# Reading a Mixed Surface: An Antibody Against Enhancer of Rudimentary Homolog

How does one antibody satisfy a surface that is greasy in one patch and charged in the next? That was the problem posed by this site on enhancer of rudimentary homolog from Naegleria. Its helices offered leucine, isoleucine and valine side chains, but acids, lysines and an arginine sat among them, and a polar loop ran alongside. Grease had to meet grease, and each charge needed a suitable partner.

Everything here, structures and outcomes alike, came from computation; nothing was measured at the bench.

Target sequence: MSKGHSILLVQFEKSAQSRTYFDYESVSEMADGVCKLFERSLKKINSSKSKVQYSVADLHDWIDRLTDITCLTFKDAAYIPHDRDWIKKTVYNHLKKTVEKANKSNNNNN

Starting antibody, heavy and light variable domains: VH: QVQLVQSGAEVKKPGASVKVSCKASGYTFIDFDVSWVRQAPGQGIEWMGWIGPLLGTANYAQKVQGRVTMTTDRSTSTAYMDLRSLRSDDTAVYYCARGRYNGVGSSSQDYGMDVWGQGTTVTVSS VL: DVVMTQSPLSLPVTLGQPASISCRSSQSNPWLRWFANYNWFQQRPGQSPRRLIYKLSNRASGVPDRFSGSGSGTDFTLKISRVEAEDVGFYYCMQHTLVSSTFGGGTKVEIK

Structure prediction before any mutation:
Amino acid sequence: MSKGHSILLVQFEKSAQSRTYFDYESVSEMADGVCKLFERSLKKINSSKSKVQYSVADLHDWIDRLTDITCLTFKDAAYIPHDRDWIKKTVYNHLKKTVEKANKSNNNNN
Amino acid sequence: QVQLVQSGAEVKKPGASVKVSCKASGYTFIDFDVSWVRQAPGQGIEWMGWIGPLLGTANYAQKVQGRVTMTTDRSTSTAYMDLRSLRSDDTAVYYCARGRYNGVGSSSQDYGMDVWGQGTTVTVSS
Amino acid sequence: DVVMTQSPLSLPVTLGQPASISCRSSQSNPWLRWFANYNWFQQRPGQSPRRLIYKLSNRASGVPDRFSGSGSGTDFTLKISRVEAEDVGFYYCMQHTLVSSTFGGGTKVEIK
Repeated sequence: MSKGHSILLVQFEKSAQSRTYFDYESVSEMADGVCKLFERSLKKINSSKSKVQYSVADLHDWIDRLTDITCLTFKDAAYIPHDRDWIKKTVYNHLKKTVEKANKSNNNNN
Repeated sequence: QVQLVQSGAEVKKPGASVKVSCKASGYTFIDFDVSWVRQAPGQGIEWMGWIGPLLGTANYAQKVQGRVTMTTDRSTSTAYMDLRSLRSDDTAVYYCARGRYNGVGSSSQDYGMDVWGQGTTVTVSS
Repeated sequence: DVVMTQSPLSLPVTLGQPASISCRSSQSNPWLRWFANYNWFQQRPGQSPRRLIYKLSNRASGVPDRFSGSGSGTDFTLKISRVEAEDVGFYYCMQHTLVSSTFGGGTKVEIK
């Protein structure tokens, strides 16, 4: 399990001025961070609704529409770059693992 | 061999509930949302909502919000649509359709409703 | 709520001639318009709907190349380059924007 520092580089729009970065203590926190960025975008669009449910397809479509996105993960004294497809896969696995943990917790509470 | 097979026709009285099933086969069930639509006699298609098996999240059309619950059972690859407090204007053919792709592979074919069930006629009359 | 307005409601066509169906979205939110995916469906008499076009202009698997989709902004078109007898039925546009979908009212295509 990698717990390396991760840097998420994002360009939200066509303008280079929309470039920014976020840093996280682990890949798992980076995956959660991507989900939170998307959820913030949903709230911005849907100011009149208290909650908007989404599917992984919505999240992946949002990631695909970003002008650019890259994640750098620290391993063996260097940062390893990862592309959009790796990020989508990583976020998917993060969400799947989260659901699996919740299911096990519910079964234990029976 | 991707297939969606729905439960049989139902006749209900106003105020009752109906639960329509949609059994999926030939694909990885948790990788796709399931969408539900209906079509009243002589009318167009009306979207009712979707449910995602992976996250268990659902979103419903405003017209049926509060009366509908969509669920899935991963162990049987089956989606369910439960419509409560039935009215005569709920008389329709109800369809399930395979929704958008949620998996890790890429596919240009995964923007939804590419495979449809055969339909389930629900008649609401006194 | 989004309204998808189809035109015409009824389209009598001559075999072998082109046909065109228009659809307009009432979506006013710029972000939701940016995420919009536009689709076209065919429903032959007595059958379940069948997807023809997804994501504006992509032809679904097994759909003949006489069907094409195009559009910009909130205006979208389905074209049939040469109508065949099997093309009789109803055609529906649909918009998907993130978490919701809306169908148009439908267009009945029939042979003159």

Residues are numbered sequentially along each chain, not by an antibody scheme. In the starting model, heavy-chain Leu54 and Leu55 covered the target's Val56, Tyr92, Leu95 and Lys96. Heavy-chain Arg100 paired with the target's Asp58, and heavy-chain Asp33 hydrogen-bonded to its Ser55. The light chain lay over the target's Leu42, Ile45, Trp62 and Arg65. Each design below was compared with the parent sequence, meaning the best one so far.

## 1. Heavy-chain Ala58Ser

This design carried one change in the second heavy-chain loop, Ala58Ser. The modelled interface improved, and the design became the parent sequence. Ala58 had only grazed the target's Gln53; at Ser58, the backbone hydrogen-bonded to that glutamine. Heavy-chain Asn102 also gained a hydrogen bond to the target's Ser55. A small polar residue probably suits this polar stretch, although the new bond at position 58 did not come from the serine side chain.

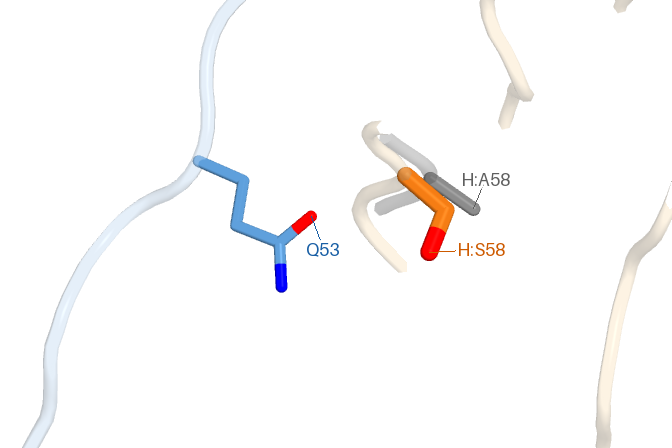
Heavy-chain Ala58Ser, with the old side chain in gray, the new one in orange and the target's Gln53 in blue. Only one of the repeated predictions is pictured each time, with dashes for its possible hydrogen bonds; the description keeps to bonds found in a majority of the models.

## 2. Heavy-chain Ser108Tyr and Tyr111Arg, light-chain Trp34Arg

Three changes arrived together: heavy-chain Ser108Tyr and Tyr111Arg, and light-chain Trp34Arg. Predicted affinity increased, so this became the new parent sequence. Neither heavy-chain position held a lasting target contact before or after. Light-chain Trp34 had packed against the target's Arg65. Arg34 kept the backbone hydrogen bond to that residue, while its side chain reached Thr67 and the backbones of Phe12 and Arg65. A long polar side chain plausibly suits these polar partners better than an indole, but the three changes were never separated.

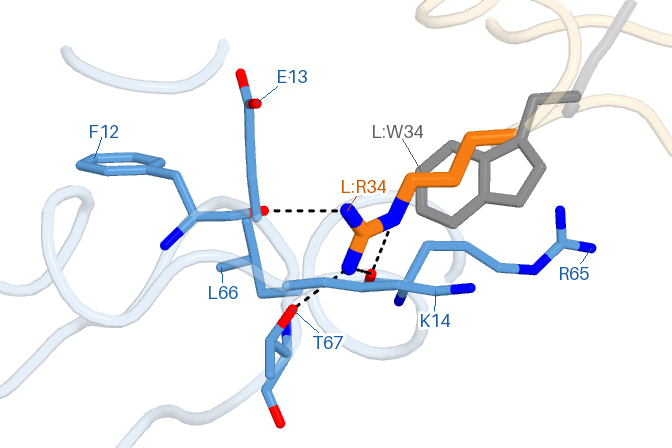
Light-chain Trp34Arg near the target's Phe12, Glu13, Lys14, Arg65, Leu66 and Thr67.

## 3. Heavy-chain Leu54Pro, Leu55Val and Ser58Ala

Here the second heavy-chain loop took three changes, Leu54Pro, Leu55Val and Ser58Ala. The combination was predicted to be severely harmful, and the parent sequence stayed in place. In the parent, Leu54 lay on the target's Tyr92, Leu55 covered Ser55, Val56 and Leu95, and the backbone of Ser58 bonded to Gln53. The new model gave no reliable placement, so its contacts cannot be read. Trimming two leucines probably cost greasy surface, but no single change can be blamed.

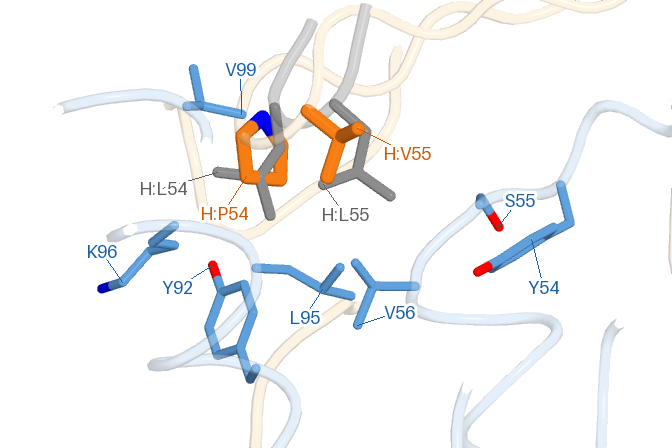
Heavy-chain Leu55Val and Leu54Pro near the target's Tyr54, Ser55, Val56, Tyr92, Leu95, Lys96 and Val99.

## 4. Heavy-chain Asp33Trp

This design made a single change in the first heavy-chain loop, Asp33Trp. The modelled interface deteriorated drastically, and the parent sequence was kept. Asp33 had hydrogen-bonded to the target's Ser55. With tryptophan there, the model could not settle on a trustworthy arrangement. Because nothing else changed, the predicted loss belongs to this substitution. The likely reason is that a small acid gave way to a bulky, mostly nonpolar ring beside a polar serine.

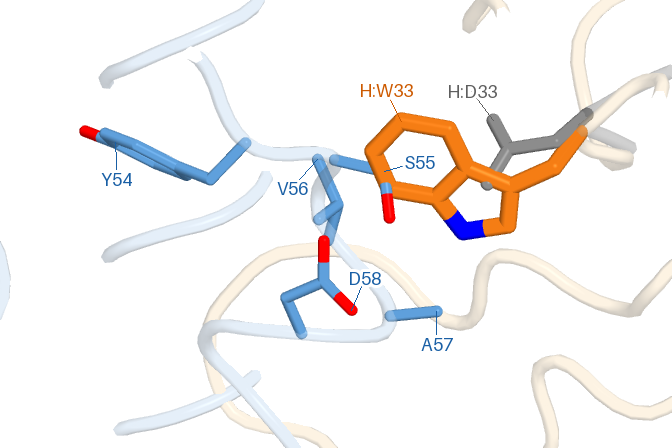
Heavy-chain Asp33Trp, laid onto the earlier design's pose, near the target's Tyr54, Ser55, Val56, Ala57 and Asp58.

## 5. Heavy-chain Asp33His and Arg100Tyr, light-chain Val99Leu

Position 33 changed again, now as Asp33His, alongside heavy-chain Arg100Tyr and light-chain Val99Leu. Predicted affinity decreased greatly; the parent sequence remained. Heavy-chain Arg100 had formed salt bridges with the target's Asp58 and Asp61, and light-chain Val99 had nestled among Leu42, Val52, Tyr54 and Asp58. No dependable pose emerged to show what replaced them. Tyrosine has no positive charge to offer two acids, which may have contributed, but the three changes cannot be untangled.

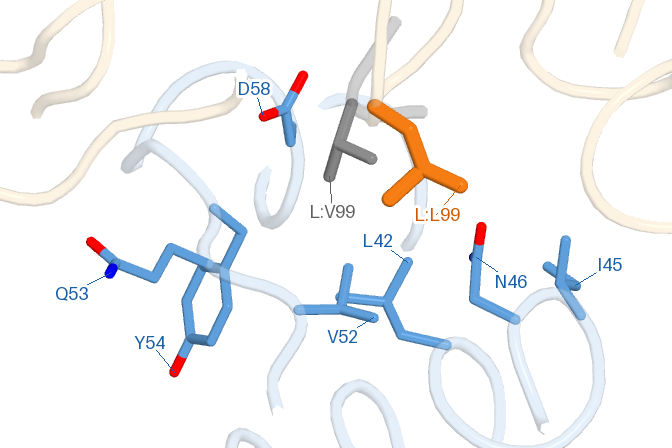
Light-chain Val99Leu, laid onto the earlier design's pose, near the target's Leu42, Ile45, Asn46, Val52, Gln53, Tyr54 and Asp58.

## 6. Heavy-chain Leu54Lys, light-chain Leu32Tyr and Arg34Gly

This design combined heavy-chain Leu54Lys with light-chain Leu32Tyr and Arg34Gly. It was predicted to be strongly harmful, and the parent sequence did not change. The antibody settled in a different pose. Lys54 and Tyr32 held no lasting target contacts, whereas their leucines had covered the target's Tyr92 and Ile45. Gly34 kept only a backbone hydrogen bond, now to the target's Arg19. Placing a charge where a greasy side chain had sat is a plausible part of the problem, though not a proven one.

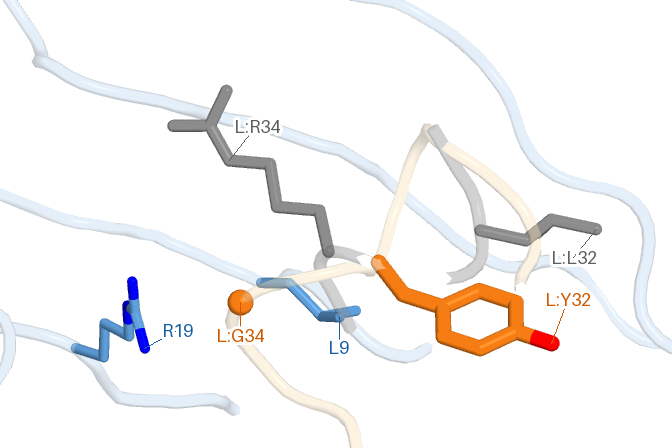
Light-chain Arg34Gly and Leu32Tyr near the target's Leu9 and Arg19, with the old binder laid onto the new pose.

## 7. Heavy-chain Thr57Ser and Tyr101Arg, light-chain Phe35Leu

The changes were heavy-chain Thr57Ser and Tyr101Arg, with light-chain Phe35Leu. The modelled interface deteriorated badly, leaving the parent sequence as it was. Ser57 preserved threonine's contacts: packing on the target's Gln53 and a side-chain hydrogen bond to the backbone of Tyr54. Position 101 still only brushed Ala57. On the light chain, Leu35 kept Arg65 but lost Trp62, and Asn37 lost its hydrogen bond to Arg65. Losing an aromatic ring beside Trp62 is the likeliest visible cause.

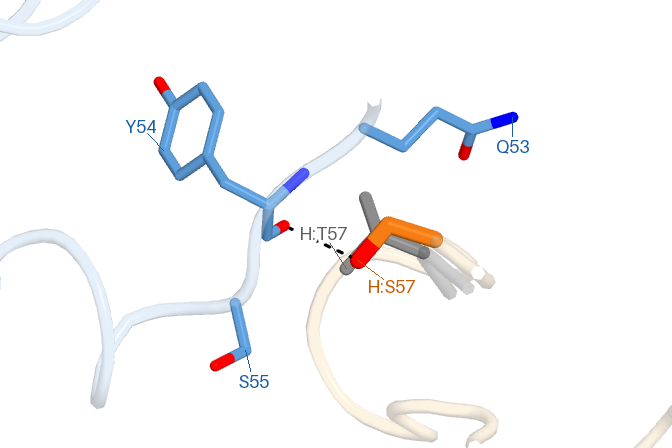
Heavy-chain Thr57Ser near the target's Gln53, Tyr54 and Ser55.

## 8. Heavy-chain Arg100Phe, light-chain Phe35Lys and Leu98Asn

Heavy-chain Arg100Phe joined light-chain Phe35Lys and Leu98Asn. Together they were predicted to be very harmful, and the parent sequence stood. Phe100 still touched the target's Ala57 but lost both salt bridges, to Asp58 and Asp61. Lys35 found no stable partner, and Asn98 left Leu42 for slight contact with Asn46 and Asp58. The pose shifted, and new contacts from heavy-chain Asp31 and light-chain Trp31 did not compensate. An uncharged ring cannot replace arginine's charge, which probably explains part of the loss.

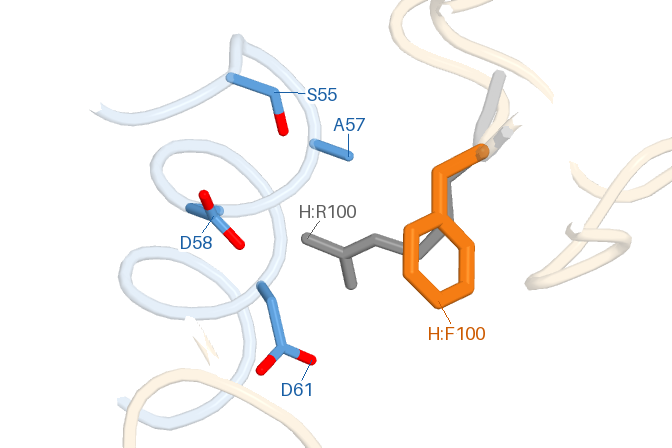
Heavy-chain Arg100Phe near the target's Ser55, Ala57, Asp58 and Asp61.

## 9. Heavy-chain Leu54Val, light-chain Leu32Phe and Leu98Ile

All three changes swapped one greasy residue for another: heavy-chain Leu54Val, and light-chain Leu32Phe and Leu98Ile. Even so, predicted affinity decreased greatly, and the parent sequence was retained. Val54 touched the target's Val56 and Tyr92, Phe32 stayed on Ile45, and Ile98 covered Phe38 and Leu42. Elsewhere, heavy-chain Val104 lost Tyr92, and light-chain Arg34 lost its side-chain bonds to Thr67 and the backbone of Phe12. Other contacts were gained, so the contacts alone do not explain so large a drop.

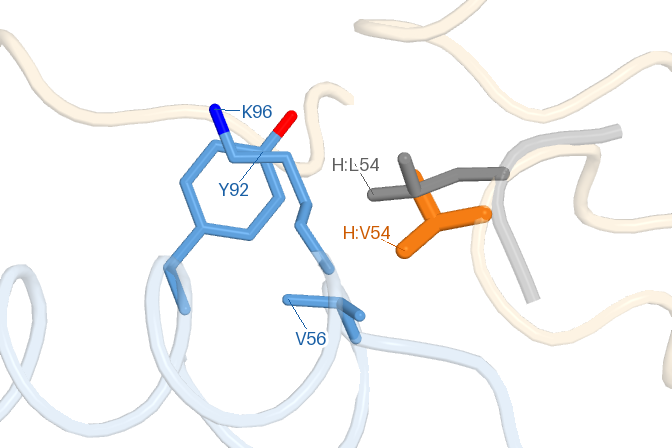
Heavy-chain Leu54Val near the target's Val56, Tyr92 and Lys96.

## 10. Heavy-chain Gly112Tyr, light-chain Phe35Tyr and His96Glu

This design brought heavy-chain Gly112Tyr together with light-chain Phe35Tyr and His96Glu. The modelled interface improved, and the design became the parent sequence. Tyr35 kept the target's Trp62 and Arg65 and added Asp61. Tyr112 made no steady contact, and Glu96 gave up histidine's hydrogen bond to Asp58. Heavy-chain Asn59 and Gln65 gained hydrogen bonds to Lys49, while light-chain Arg34 lost several. Tyrosine probably fits because it keeps the aromatic ring and adds a polar group near an acid, but the credit remains shared.

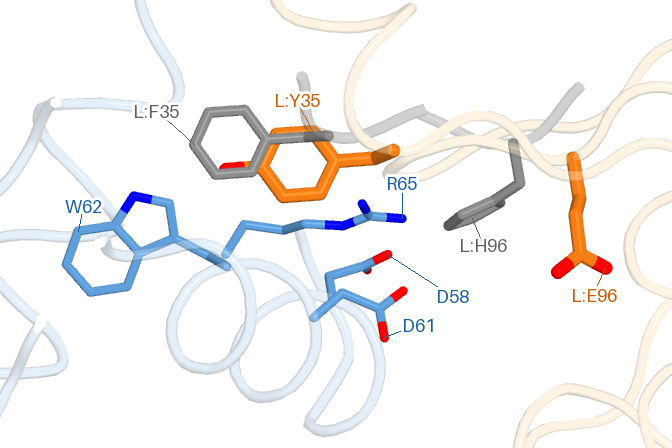
Light-chain Phe35Tyr and His96Glu near the target's Asp58, Asp61, Trp62 and Arg65.

## 11. Heavy-chain Tyr108Ser and Asp114Ala, light-chain Thr97Leu

Heavy-chain Tyr108Ser and Asp114Ala were tried with light-chain Thr97Leu. The set was predicted to be harmful, so the parent sequence held. Ser108 gained packing on the target's Ala57, while positions 114 and 97 had no steady contact before or after. Heavy-chain Gln65 lost its bond to Lys49, light-chain Asn29 lost its bond to the backbone of Lys44, and light-chain Trp31 moved off Leu42. Several contacts also appeared, so the balance does not clearly explain the result.

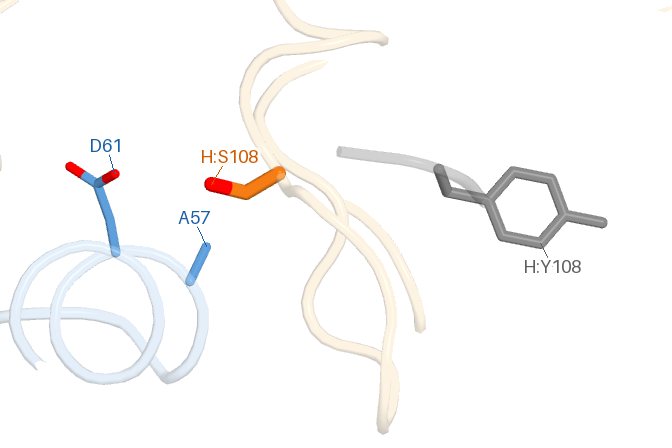
Heavy-chain Tyr108Ser near the target's Ala57 and Asp61, with the old binder laid onto the new pose.

## 12. Heavy-chain Ser58His, light-chain Arg34Tyr and Tyr35Leu

Three contact positions changed at once: heavy-chain Ser58His, and light-chain Arg34Tyr and Tyr35Leu. Predicted affinity fell steeply, and the parent sequence was unchanged. His58 kept the backbone bond to the target's Gln53. Tyr34 kept its backbone bond to Arg65 and packed there, but arginine's salt bridge with Glu13 was gone. Leu35 no longer packed on Asp61, Trp62 or Arg65, leaving one backbone bond to Arg65. The lost charge pair and aromatic ring are the likeliest contributors, though they were not separated.

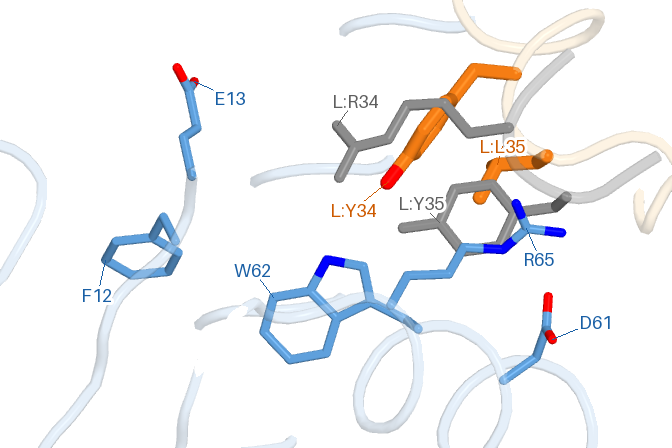
Light-chain Tyr35Leu and Arg34Tyr near the target's Phe12, Glu13, Asp61, Trp62 and Arg65.

## 13. Heavy-chain Gly103Ala

The only change was heavy-chain Gly103Ala. It was predicted to be essentially harmless, with no gain to justify replacing the parent sequence. Gly103 had skimmed the target's His60 and Tyr92; Ala103 packed on Tyr92. One added methyl group is a small gain in surface, which may be why the prediction hardly moved.

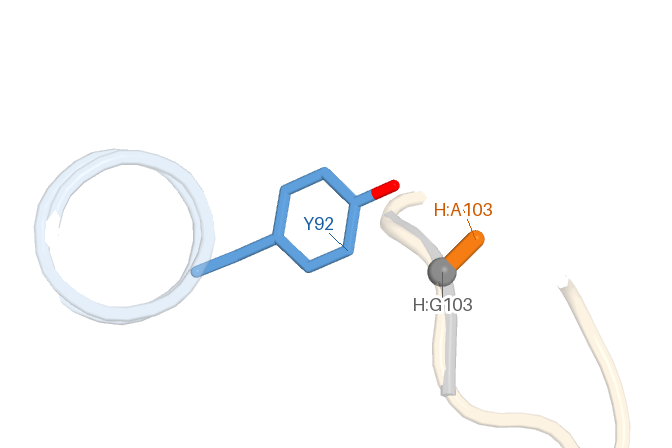
Heavy-chain Gly103Ala near the target's Tyr92.

## 14. Light-chain Ala60Asp

This design changed only light-chain Ala60Asp, in the second light-chain loop. Predicted affinity was practically unchanged, and the parent sequence stayed. Neither residue had a steady target contact. Distance from the target probably explains the neutrality, even though the change added a charge.

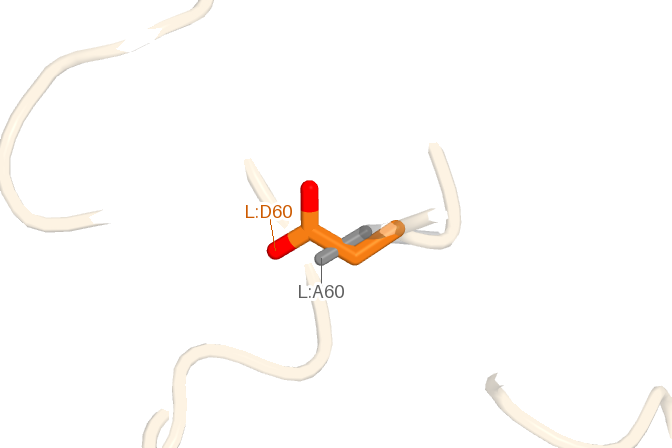
Light-chain Ala60Asp, with no target residue close enough to be drawn.

## The overall best

The best sequence was the one from the tenth design, which carried the changes of designs 1, 2 and 10. It was predicted to be far better than the starting antibody.

Final sequence: VH: QVQLVQSGAEVKKPGASVKVSCKASGYTFIDFDVSWVRQAPGQGIEWMGWIGPLLGTSNYAQKVQGRVTMTTDRSTSTAYMDLRSLRSDDTAVYYCARGRYNGVGSSYQDRYMDVWGQGTTVTVSS VL: DVVMTQSPLSLPVTLGQPASISCRSSQSNPWLRRYANYNWFQQRPGQSPRRLIYKLSNRASGVPDRFSGSGSGTDFTLKISRVEAEDVGFYYCMQETLVSSTFGGGTKVEIK

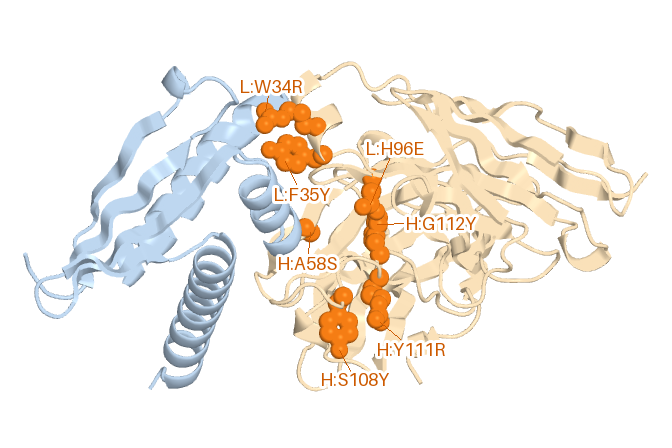
The whole final complex, with the target in pale blue, the binder in pale orange and the side chains that differ from the start as orange spheres.

## What this target wants from a binder

The predictions favored a greasy heavy-chain center. Leucine at 54 and 55 met the target's Val56, Tyr92 and Leu95; proline, lysine and valine at 54, and valine at 55, appeared only in failing combinations. They also favored aspartate at heavy-chain 33, facing Ser55. Tryptophan failed there alone, and histidine failed in company. At heavy-chain 100, arginine answered Asp58 and Asp61, while tyrosine and phenylalanine, both uncharged, came with large predicted losses. Serine served well at 58.

On the light chain, the predictions favored an aromatic residue at 35, beside Trp62 and Arg65. Tyrosine arrived with an improvement, while leucine, twice, and lysine came with losses. Arginine at 34 suited the polar surroundings of Glu13 and Arg65 better than glycine or tyrosine, as far as mixed changes can show. Leucine at 32 and 98 and valine at 99 were best left alone: even similar greasy replacements appeared only in failing sets.

The things to avoid, then, are charge on the greasy patch, loss of charge opposite the acids, and bulk at heavy-chain 33. Heavy-chain 103 and light-chain 60 looked tolerant, but offered little predicted gain.